Biochemist: The target is an ArsC/Spx/MgsR family protein from Vitreoscilla: MKYRYYHNEACSKSRAALALLTAAGVSVECVRYLEQVPTAAEIVGLAQRLAVPVHELVRSNEAEYAEFAHIDVGDDAAWAAAIQAQPRLLQRPILLNDVSAVICRPPELALTWLAQQGHERA

The starting binder is a nanobody: EVQLVESGGGLVQPGGSLRLSCVGSGRTFSRYPVGWYRQAPGQEPEFLARISGYGLTGYADSVKGRFTISRDLAKSTVYLQMDYLKPEDTAVYYCNAFNGRTGEAAWGQGTQVTVSS

The predicted pose of the binder on its target:
Amino acid sequence: MKYRYYHNEACSKSRAALALLTAAGVSVECVRYLEQVPTAAEIVGLAQRLAVPVHELVRSNEAEYAEFAHIDVGDDAAWAAAIQAQPRLLQRPILLNDVSAVICRPPELALTWLAQQGHERA
Amino acid sequence: EVQLVESGGGLVQPGGSLRLSCVGSGRTFSRYPVGWYRQAPGQEPEFLARISGYGLTGYADSVKGRFTISRDLAKSTVYLQMDYLKPEDTAVYYCNAFNGRTGEAAWGQGTQVTVSS
């Protein structure tokens, strides 16, 4: 399995990016992160692949954010734990391999990232 | 804003070695995944290797075992060590830094590698 994809069926951008991947003939391992909750270590790994602090993965418009609003935005471990406790906080969709990742917002960034991976034949 | 400059290219005999450098500027360069690519005339660009800001590496099958990517965070530099070079490795070599949050990429200007007897 070459690519993983953090997916939420209720999110229009997550459905749209997945449709673009399917149309391009790209197979991904879908992680339905609301059902198969990622560990704090996996969340830190996402942030590392994206080259951002963990807080950049947090959806601050979710009601669950208020419970954690006291956490210093630079505290990666505490925010990773917060996302593990409340997976709705996780920004999505995210497409990744072993080395890098992209947040597919807008969905077309999935294709931009694939081009960076040497994607001529998936 | 990240700006990249490649260097270290040149003429080398088959079986020889070169080390390419990609020097990055900007405060966030050390965080970015950096990739090496090459393009021969009339061909599509080819991905070679990528290294994350945390040292995770990936290689294209065509160069695995012959090329090694590394980075020196103190020097803001990513290296591509190329061993056992073949005439087929002749190309312009580029590095790139990709921002997975924004989808933006910074590319260097390229450095020529020529493998010829």
């Amino acid at each position: 399995m070459k690519y993983r994809y953090y997916h939420n069926e209720a999110c229009s951008k997550s459905r749209a990016a997945l449709a673009l991947l399917t149309a391009a003939g790209v197979s991904v391992e879908c992680v339905r992160y609301l059902e198969q909750v990622p560990t704090a270590a996996e969340i830190v790994g996402l942030a590392q692949r994206l080259a951002v602090p963990v807080h950049e993965l947090v959806r601050s418009n979710e009601a669950e954010y208020a419970e954690f609003a006291h956490i210093d935005v630079g505290d990666d471990a505490a925010w990773a734990a917060a996302i593990q406790a409340q997976p709705r906080l996780l920004q999505r969709p995210i497409l990744l391999n072993d080395v890098s990742a992209v947040i597919c917002r807008p969905p077309e960034l999935a294709l931009t990232w694939l081009a960076q991976q040497g994607h001529e034949r998936a | 804003e990240v700006q990249l400059v490649e260097s270290g290219g040149g003429l080398v005999q088959p079986g020889g070695s070169l080390r390419l450098s990609c020097v990055g500027s900007g405060r966030t360069f050390s965080r970015y995944p950096v990739g090496w690519y090459r393009q021969a005339p009339g061909q599509e660009p080819e991905f070679l290797a990528r290294i994350s800001g945390y040292g995770l590496t990936g290689y294209a099958d065509s160069v695995k075992g012959r090329f090694t990517i590394s980075r020196d965070l103190a020097k803001s530099t990513v290296y591509l060590q190329m061993d056992y070079l073949k005439p087929e490795d002749t190309a312009v070599y580029y590095c790139n830094a990709f921002n997975g949050r924004t989808g933006e990429a910074a590319w260097g200007q390229g450095t020529q590698v020529t493998v010829s007897s």

Where do they meet?

Structural biologist: All structures and binding effects here are computed, not measured. Numbering is sequential along each chain, rather than by an antibody scheme. The site spans target residues Gln48 to Glu56, Asp98 to Ile103, and Leu109 to Gly118. Binder Phe98 rests on target Val102, Trp113 and Gln116, while CDR2 covers target Gln48 and Val99.

Biochemist: Does the binder variant p.Pro33Thr/p.Tyr54Ala outperform the starting design?

Structural biologist: Yes, it is predicted to, and becomes the running best. Thr33 keeps proline's contact with target Ser100, and Ala54 keeps tyrosine's with target Gln48. Binder Arg50 gains contacts with target Gln117, and binder Leu56 with target Val99. CDR2 may settle closer, though neither edit can be credited alone.

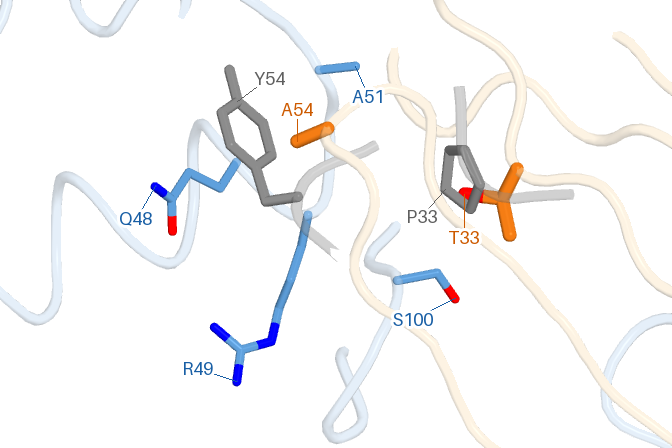
The p.Pro33Thr/p.Tyr54Ala edits, old side chains gray and new orange, with target Gln48, Arg49, Ala51 and Ser100 in blue. In every panel, a dashed line is a polar contact in that particular model; the text counts only contacts that most of the models share.

Biochemist: If we introduce p.Thr33Asn/p.Gly103Tyr, should we expect improvement?

Structural biologist: No, expect a steep decline. Asn33 adds a hydrogen bond to the target's Arg49 backbone, and Tyr103 spreads over a target helix that glycine only grazes. But the pose shifts, separating binder Arg50 from target Gln117 and binder Phe98 from target Val102. The new contacts may displace better ones.

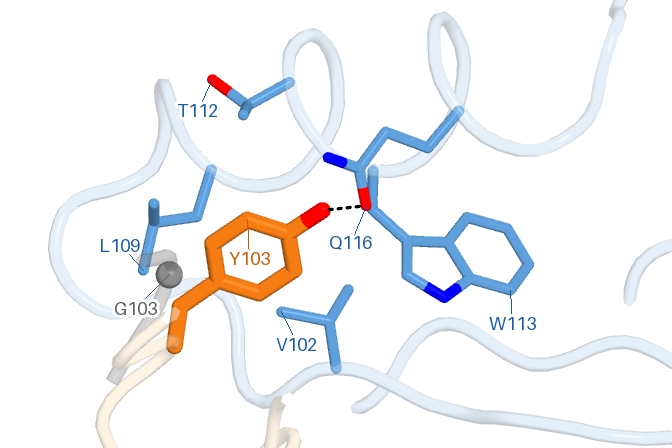
The p.Gly103Tyr edit beside target Val102, Leu109, Thr112, Trp113 and Gln116.

Biochemist: Does p.Leu56Phe/p.Phe98Ile/p.Gly103Tyr make the association less stable?

Structural biologist: Yes, far less stable in the prediction, with no reliable placement of the binder. Removing the Phe98 ring from target Val102 and Trp113 could be responsible, as could crowding by Tyr103.

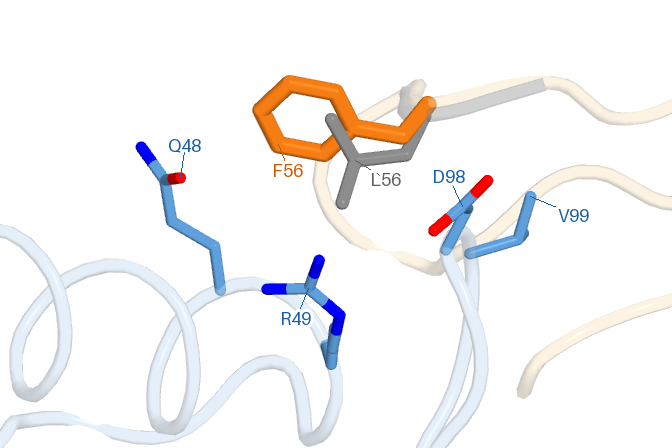
The p.Leu56Phe edit, laid onto the earlier pose, near target Gln48, Arg49 and Val99.

Biochemist: Hypothetically, would p.Ser30Arg/p.Leu56Val make binding worse or better?

Structural biologist: Much worse, as modelled. Binder Leu56 spans target Gln48, Arg49 and Val99, whereas the shorter valine reaches only Val99. Arg30 finds no lasting partner. Lost reach at position 56 is a plausible cause.

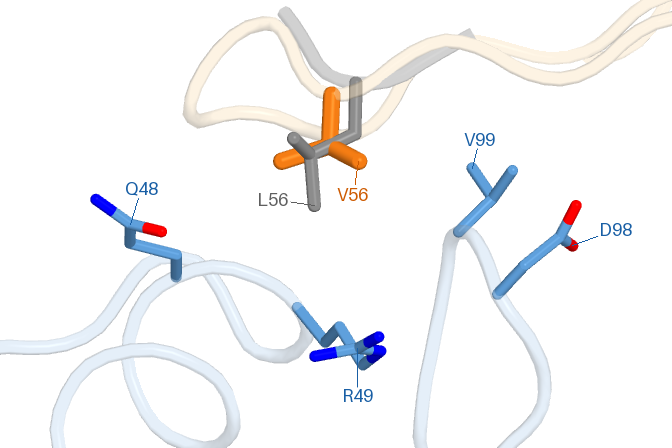
The p.Leu56Val edit with target Gln48, Arg49 and Val99.

Biochemist: Say whether p.Arg31Gly/p.Ala105Asp raises binding.

Structural biologist: It doesn't; it lowers predicted binding. Gly31 gives up arginine's light contacts with target Val52, Pro53 and Glu56. Asp105 gains a hydrogen bond to target Gln116, but binder Phe98 loses target Thr112.

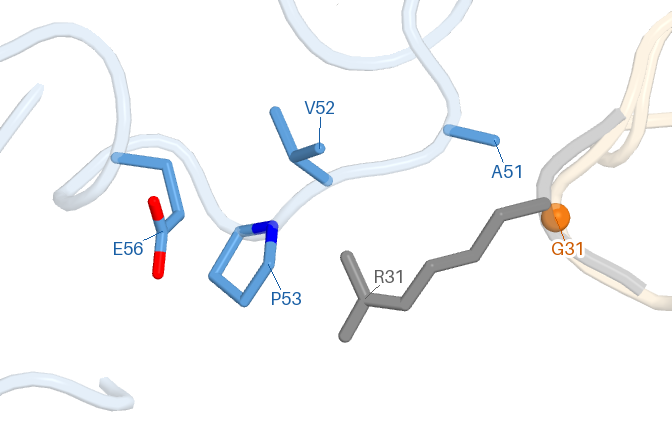
The p.Arg31Gly edit near target Ala51, Val52, Pro53 and Glu56.

Biochemist: Does p.Arg50Gln/p.Thr57Trp outperform the running best?

Structural biologist: No, they are predicted to perform alike, so the running best stays. Gln50 still leans on target Val99, exchanging arginine's hydrogen bonds to target Gln116 and Gln117 for one to Asn97, which may compensate. Trp57, like threonine, only brushes target Val99.

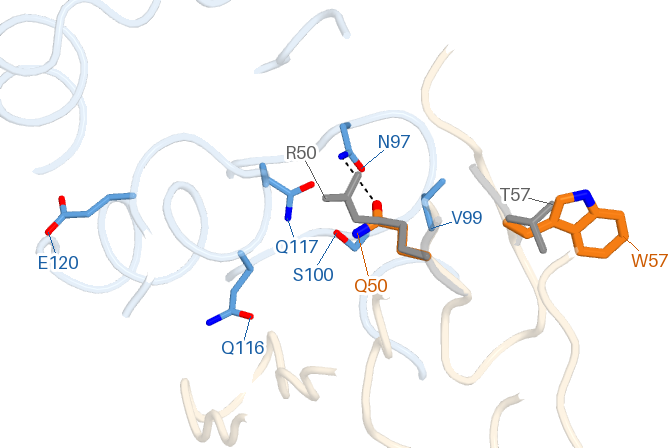
The p.Arg50Gln/p.Thr57Trp edits with target Asn97, Val99, Gln116 and Gln117.

Biochemist: With p.Gly58Val/p.Gly100Pro, should we expect improvement?

Structural biologist: No, expect a large decline, with no dependable binding arrangement. Binder Gly100 makes a main-chain hydrogen bond with target Ile103. Proline lacks an amide hydrogen and restricts the backbone, so it may prevent that pairing, although Val58 could contribute.

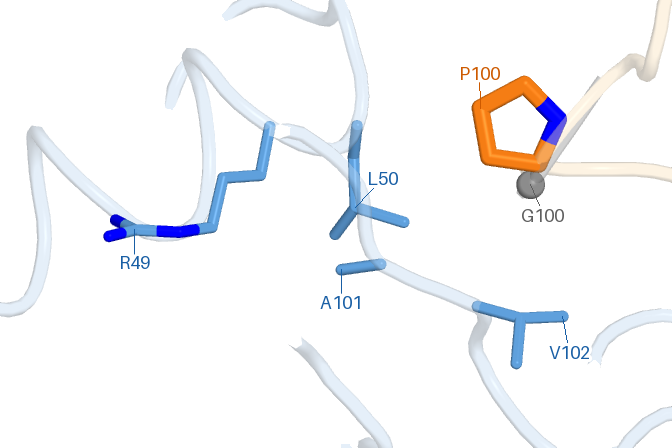
The p.Gly100Pro edit among target Arg49, Leu50, Ala101 and Val102.

Biochemist: Does p.Arg31Met/p.Ser52Ala/p.Thr102Ile destabilize the association?

Structural biologist: Yes, its computed stability falls sharply. All three positions touch the target only lightly, before and after. Binder Arg50, however, loses its hydrogen bonds to the backbone of target Gln116 and Gln117, suggesting an indirect effect.

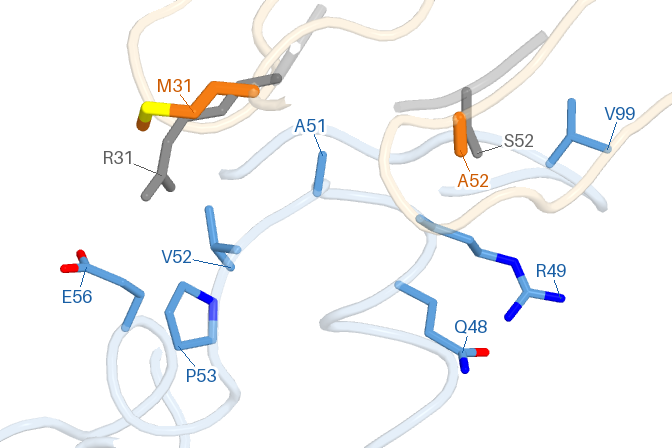
The p.Arg31Met/p.Ser52Ala edits near target Gln48, Arg49, Ala51, Glu56 and Val99.

Biochemist: Would p.Thr28Gly/p.Thr57Phe/p.Arg101Asn make binding worse or better?

Structural biologist: Better, by prediction, and all three edits carry forward. Position 101 trades a salt bridge with target Glu56 for packing against target Leu50 and a hydrogen bond to its backbone, a good match for a short amide. Binder Arg31 now rests on target Val52. Gly28 has no steady partner, and Phe57 remains peripheral.

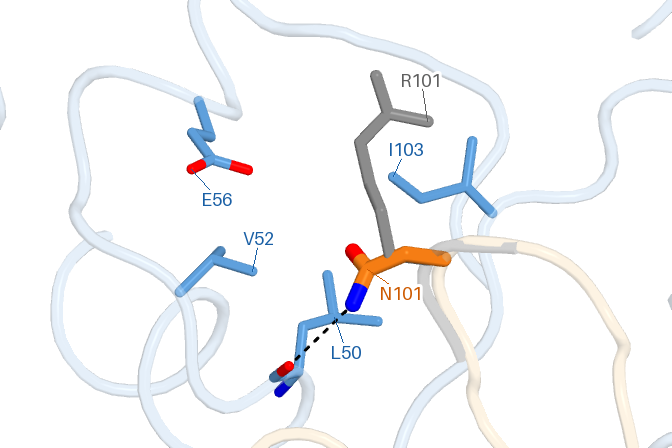
The p.Arg101Asn edit with target Leu50, Val52, Glu56 and Ile103.

Biochemist: Say whether p.Tyr32Phe/p.Asn101Arg raises binding.

Structural biologist: It doesn't; modelled binding drops. Arg101 regains target Glu56 but loses target Leu50, and binder Arg31 comes off target Val52. Neither residue at position 32 holds a target contact, so this reversal points toward asparagine suiting position 101 better than arginine.

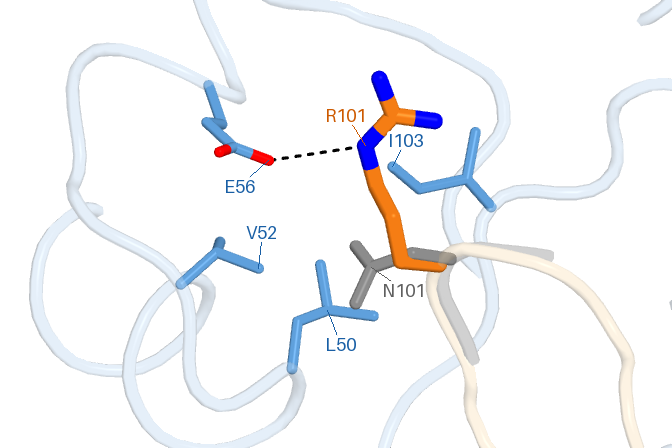
The p.Asn101Arg edit with target Leu50, Val52, Glu56 and Ile103.

Biochemist: Does p.Ser52Asn/p.Leu56Phe outperform the running best?

Structural biologist: Yes, it does in the prediction, and takes its place. Where serine hardly reaches, Asn52 hydrogen-bonds to the backbone of target Gln48, Arg49 and Val99. Phe56 covers those same residues, as leucine does, and may shelter the bonds from water. The earlier decline involving Phe56 therefore probably reflects its companion edits.

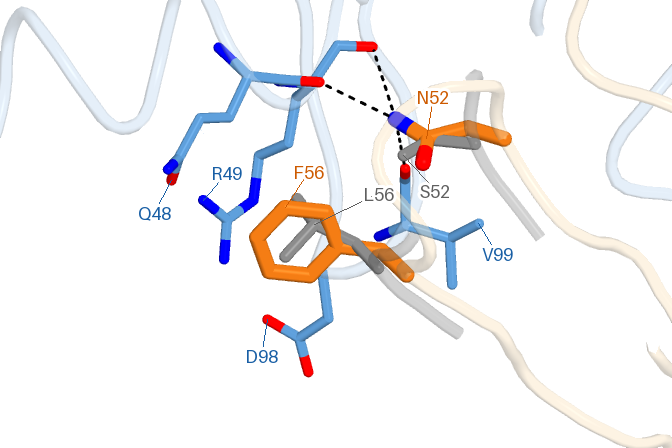
The p.Ser52Asn/p.Leu56Phe edits beside target Gln48, Arg49 and Val99.

Biochemist: If we introduce p.Arg31Gly/p.Arg50His, should the binder improve?

Structural biologist: No, expect a decline. Binder Arg31 by now has a salt bridge with target Glu56 as well as contact with target Val52, and glycine loses both. His50 keeps a hydrogen bond to target Gln117 but misses the Gln116 backbone. Binder Asn101 also leaves target Leu50.

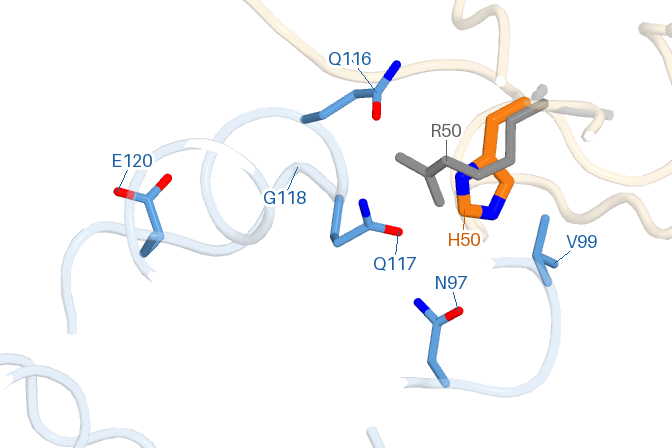
The p.Arg50His edit near target Val99, Gln116 and Gln117.

Biochemist: Does p.Phe56Asp/p.Gly103Tyr make the association less stable?

Structural biologist: Yes, much less by prediction, and no convincing complex emerges. Asp56 substitutes a small charged group for the ring on target Val99, near the acidic target Asp98. That seems unfavorable, but Tyr103 is again a suspect.

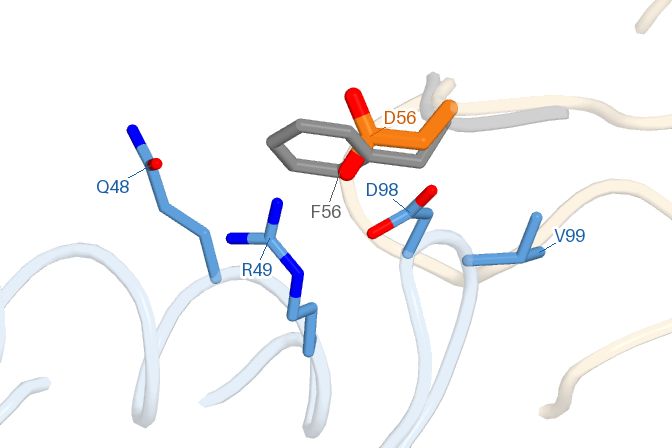
The p.Phe56Asp edit, laid onto the earlier pose, near target Gln48, Arg49, Asp98 and Val99.

Biochemist: Hypothetically, would p.Phe57Asn/p.Asn96Leu/p.Gly100Val bind worse or better?

Structural biologist: Far worse, as computed, with the binder's position uncertain. Leu96 cannot reproduce asparagine's hydrogen bond to target Gln116, and Val100 may obstruct the backbone pairing with target Ile103.

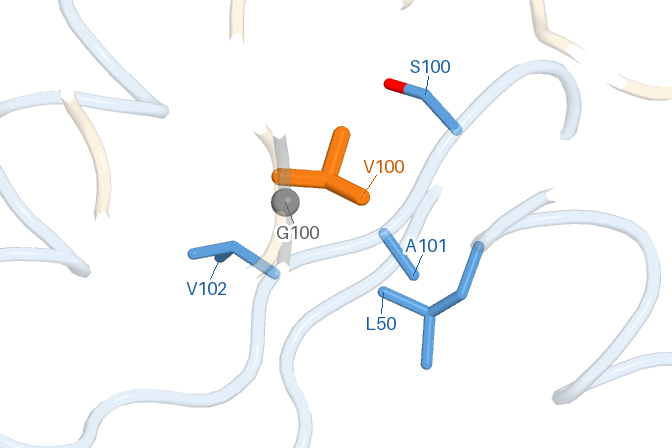
The p.Gly100Val edit, laid onto the earlier pose, among target Leu50, Ser100, Ala101 and Val102.

Biochemist: Say whether p.Arg31Ala/p.Asn101Leu raises binding.

Structural biologist: It doesn't; predicted binding is flat, and the running best stands. Ala31 loses the salt bridge, while Leu101 leaves target Leu50 to lie against target Glu56. The contacts don't explain this tolerance, but neither Arg31 nor Asn101 appears indispensable.

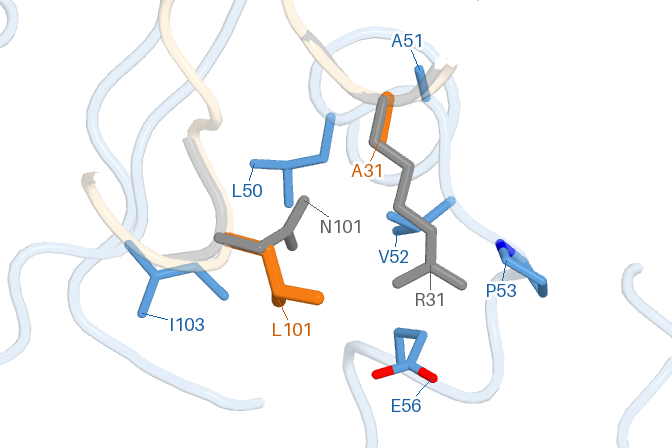
The p.Arg31Ala/p.Asn101Leu edits with target Leu50, Ala51, Val52 and Glu56.

Biochemist: Does p.Arg31Phe/p.Phe56Gln/p.Asn101Leu outperform the running best?

Structural biologist: No, it is predicted to underperform badly. Phe31 settles on target Ala51 and Leu101 on target Val52 and Ile103, but Gln56 retains only target Val99. Binder Thr33 and Arg50 lose contacts too. Since positions 31 and 101 can tolerate change, losing the ring at 56 is the likelier cause.

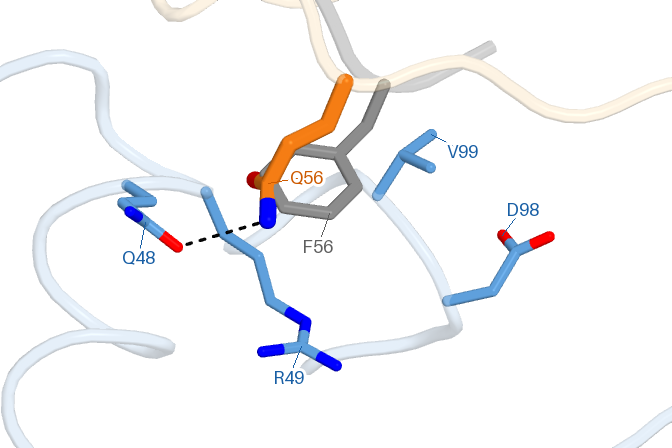
The p.Phe56Gln edit beside target Gln48, Arg49 and Val99.

Biochemist: Should we expect improvement from p.Gly100Val/p.Thr102Lys?

Structural biologist: No, expect a severe decline, without a trustworthy pose. Binder Thr102 only skims target Leu109, so suspicion falls on Val100 crowding the backbone contact with target Ile103.

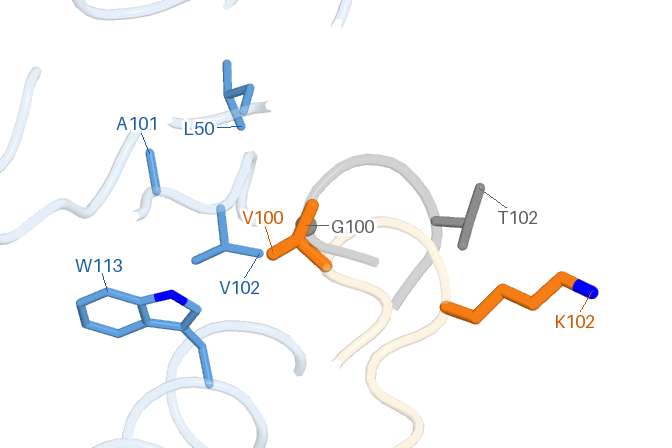
The p.Gly100Val/p.Thr102Lys edits near target Leu50, Ala101, Val102 and Trp113.

Biochemist: Which design is best overall?

Structural biologist: The one carrying p.Thr28Gly/p.Pro33Thr/p.Ser52Asn/p.Tyr54Ala/p.Leu56Phe/p.Thr57Phe/p.Arg101Asn. It is predicted to bind far better than the start, with a confidently modelled interface.

Its sequence is: EVQLVESGGGLVQPGGSLRLSCVGSGRGFSRYTVGWYRQAPGQEPEFLARINGAGFFGYADSVKGRFTISRDLAKSTVYLQMDYLKPEDTAVYYCNAFNGNTGEAAWGQGTQVTVSS

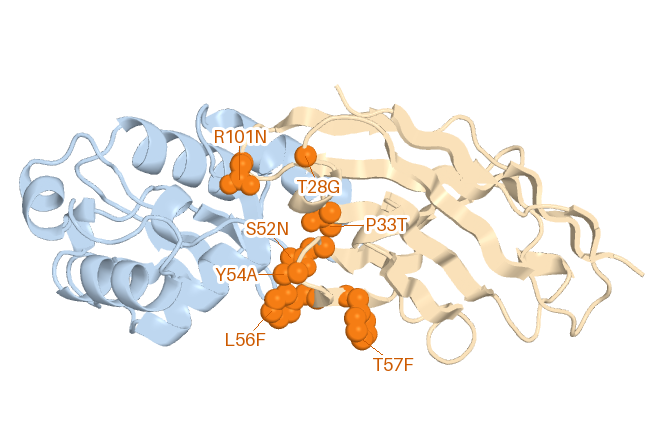
The final complex, target pale blue and binder pale orange, with side chains that differ from the start as orange spheres.

Biochemist: What does this target want from a binder?

Structural biologist: The predictions favor hydrogen bonds to its exposed backbone, flanked by hydrophobic packing. At target Gln48, Arg49 and Val99, that means binder Asn52 beside a large nonpolar residue at 56, with alanine sufficient at 54. In CDR3, they favor aromatic Phe98 against target Val102 and Trp113, Gly100 paired with target Ile103, and asparagine over arginine at 101. Binder Tyr37, Arg50 and Asn96 supply polar contacts around target Gln116, though glutamine appears tolerated at 50.

They disfavor valine or proline at binder position 100, tyrosine at 103, glycine at 31, and short or polar side chains at 56. Each preference is an inference, because every trial combines edits.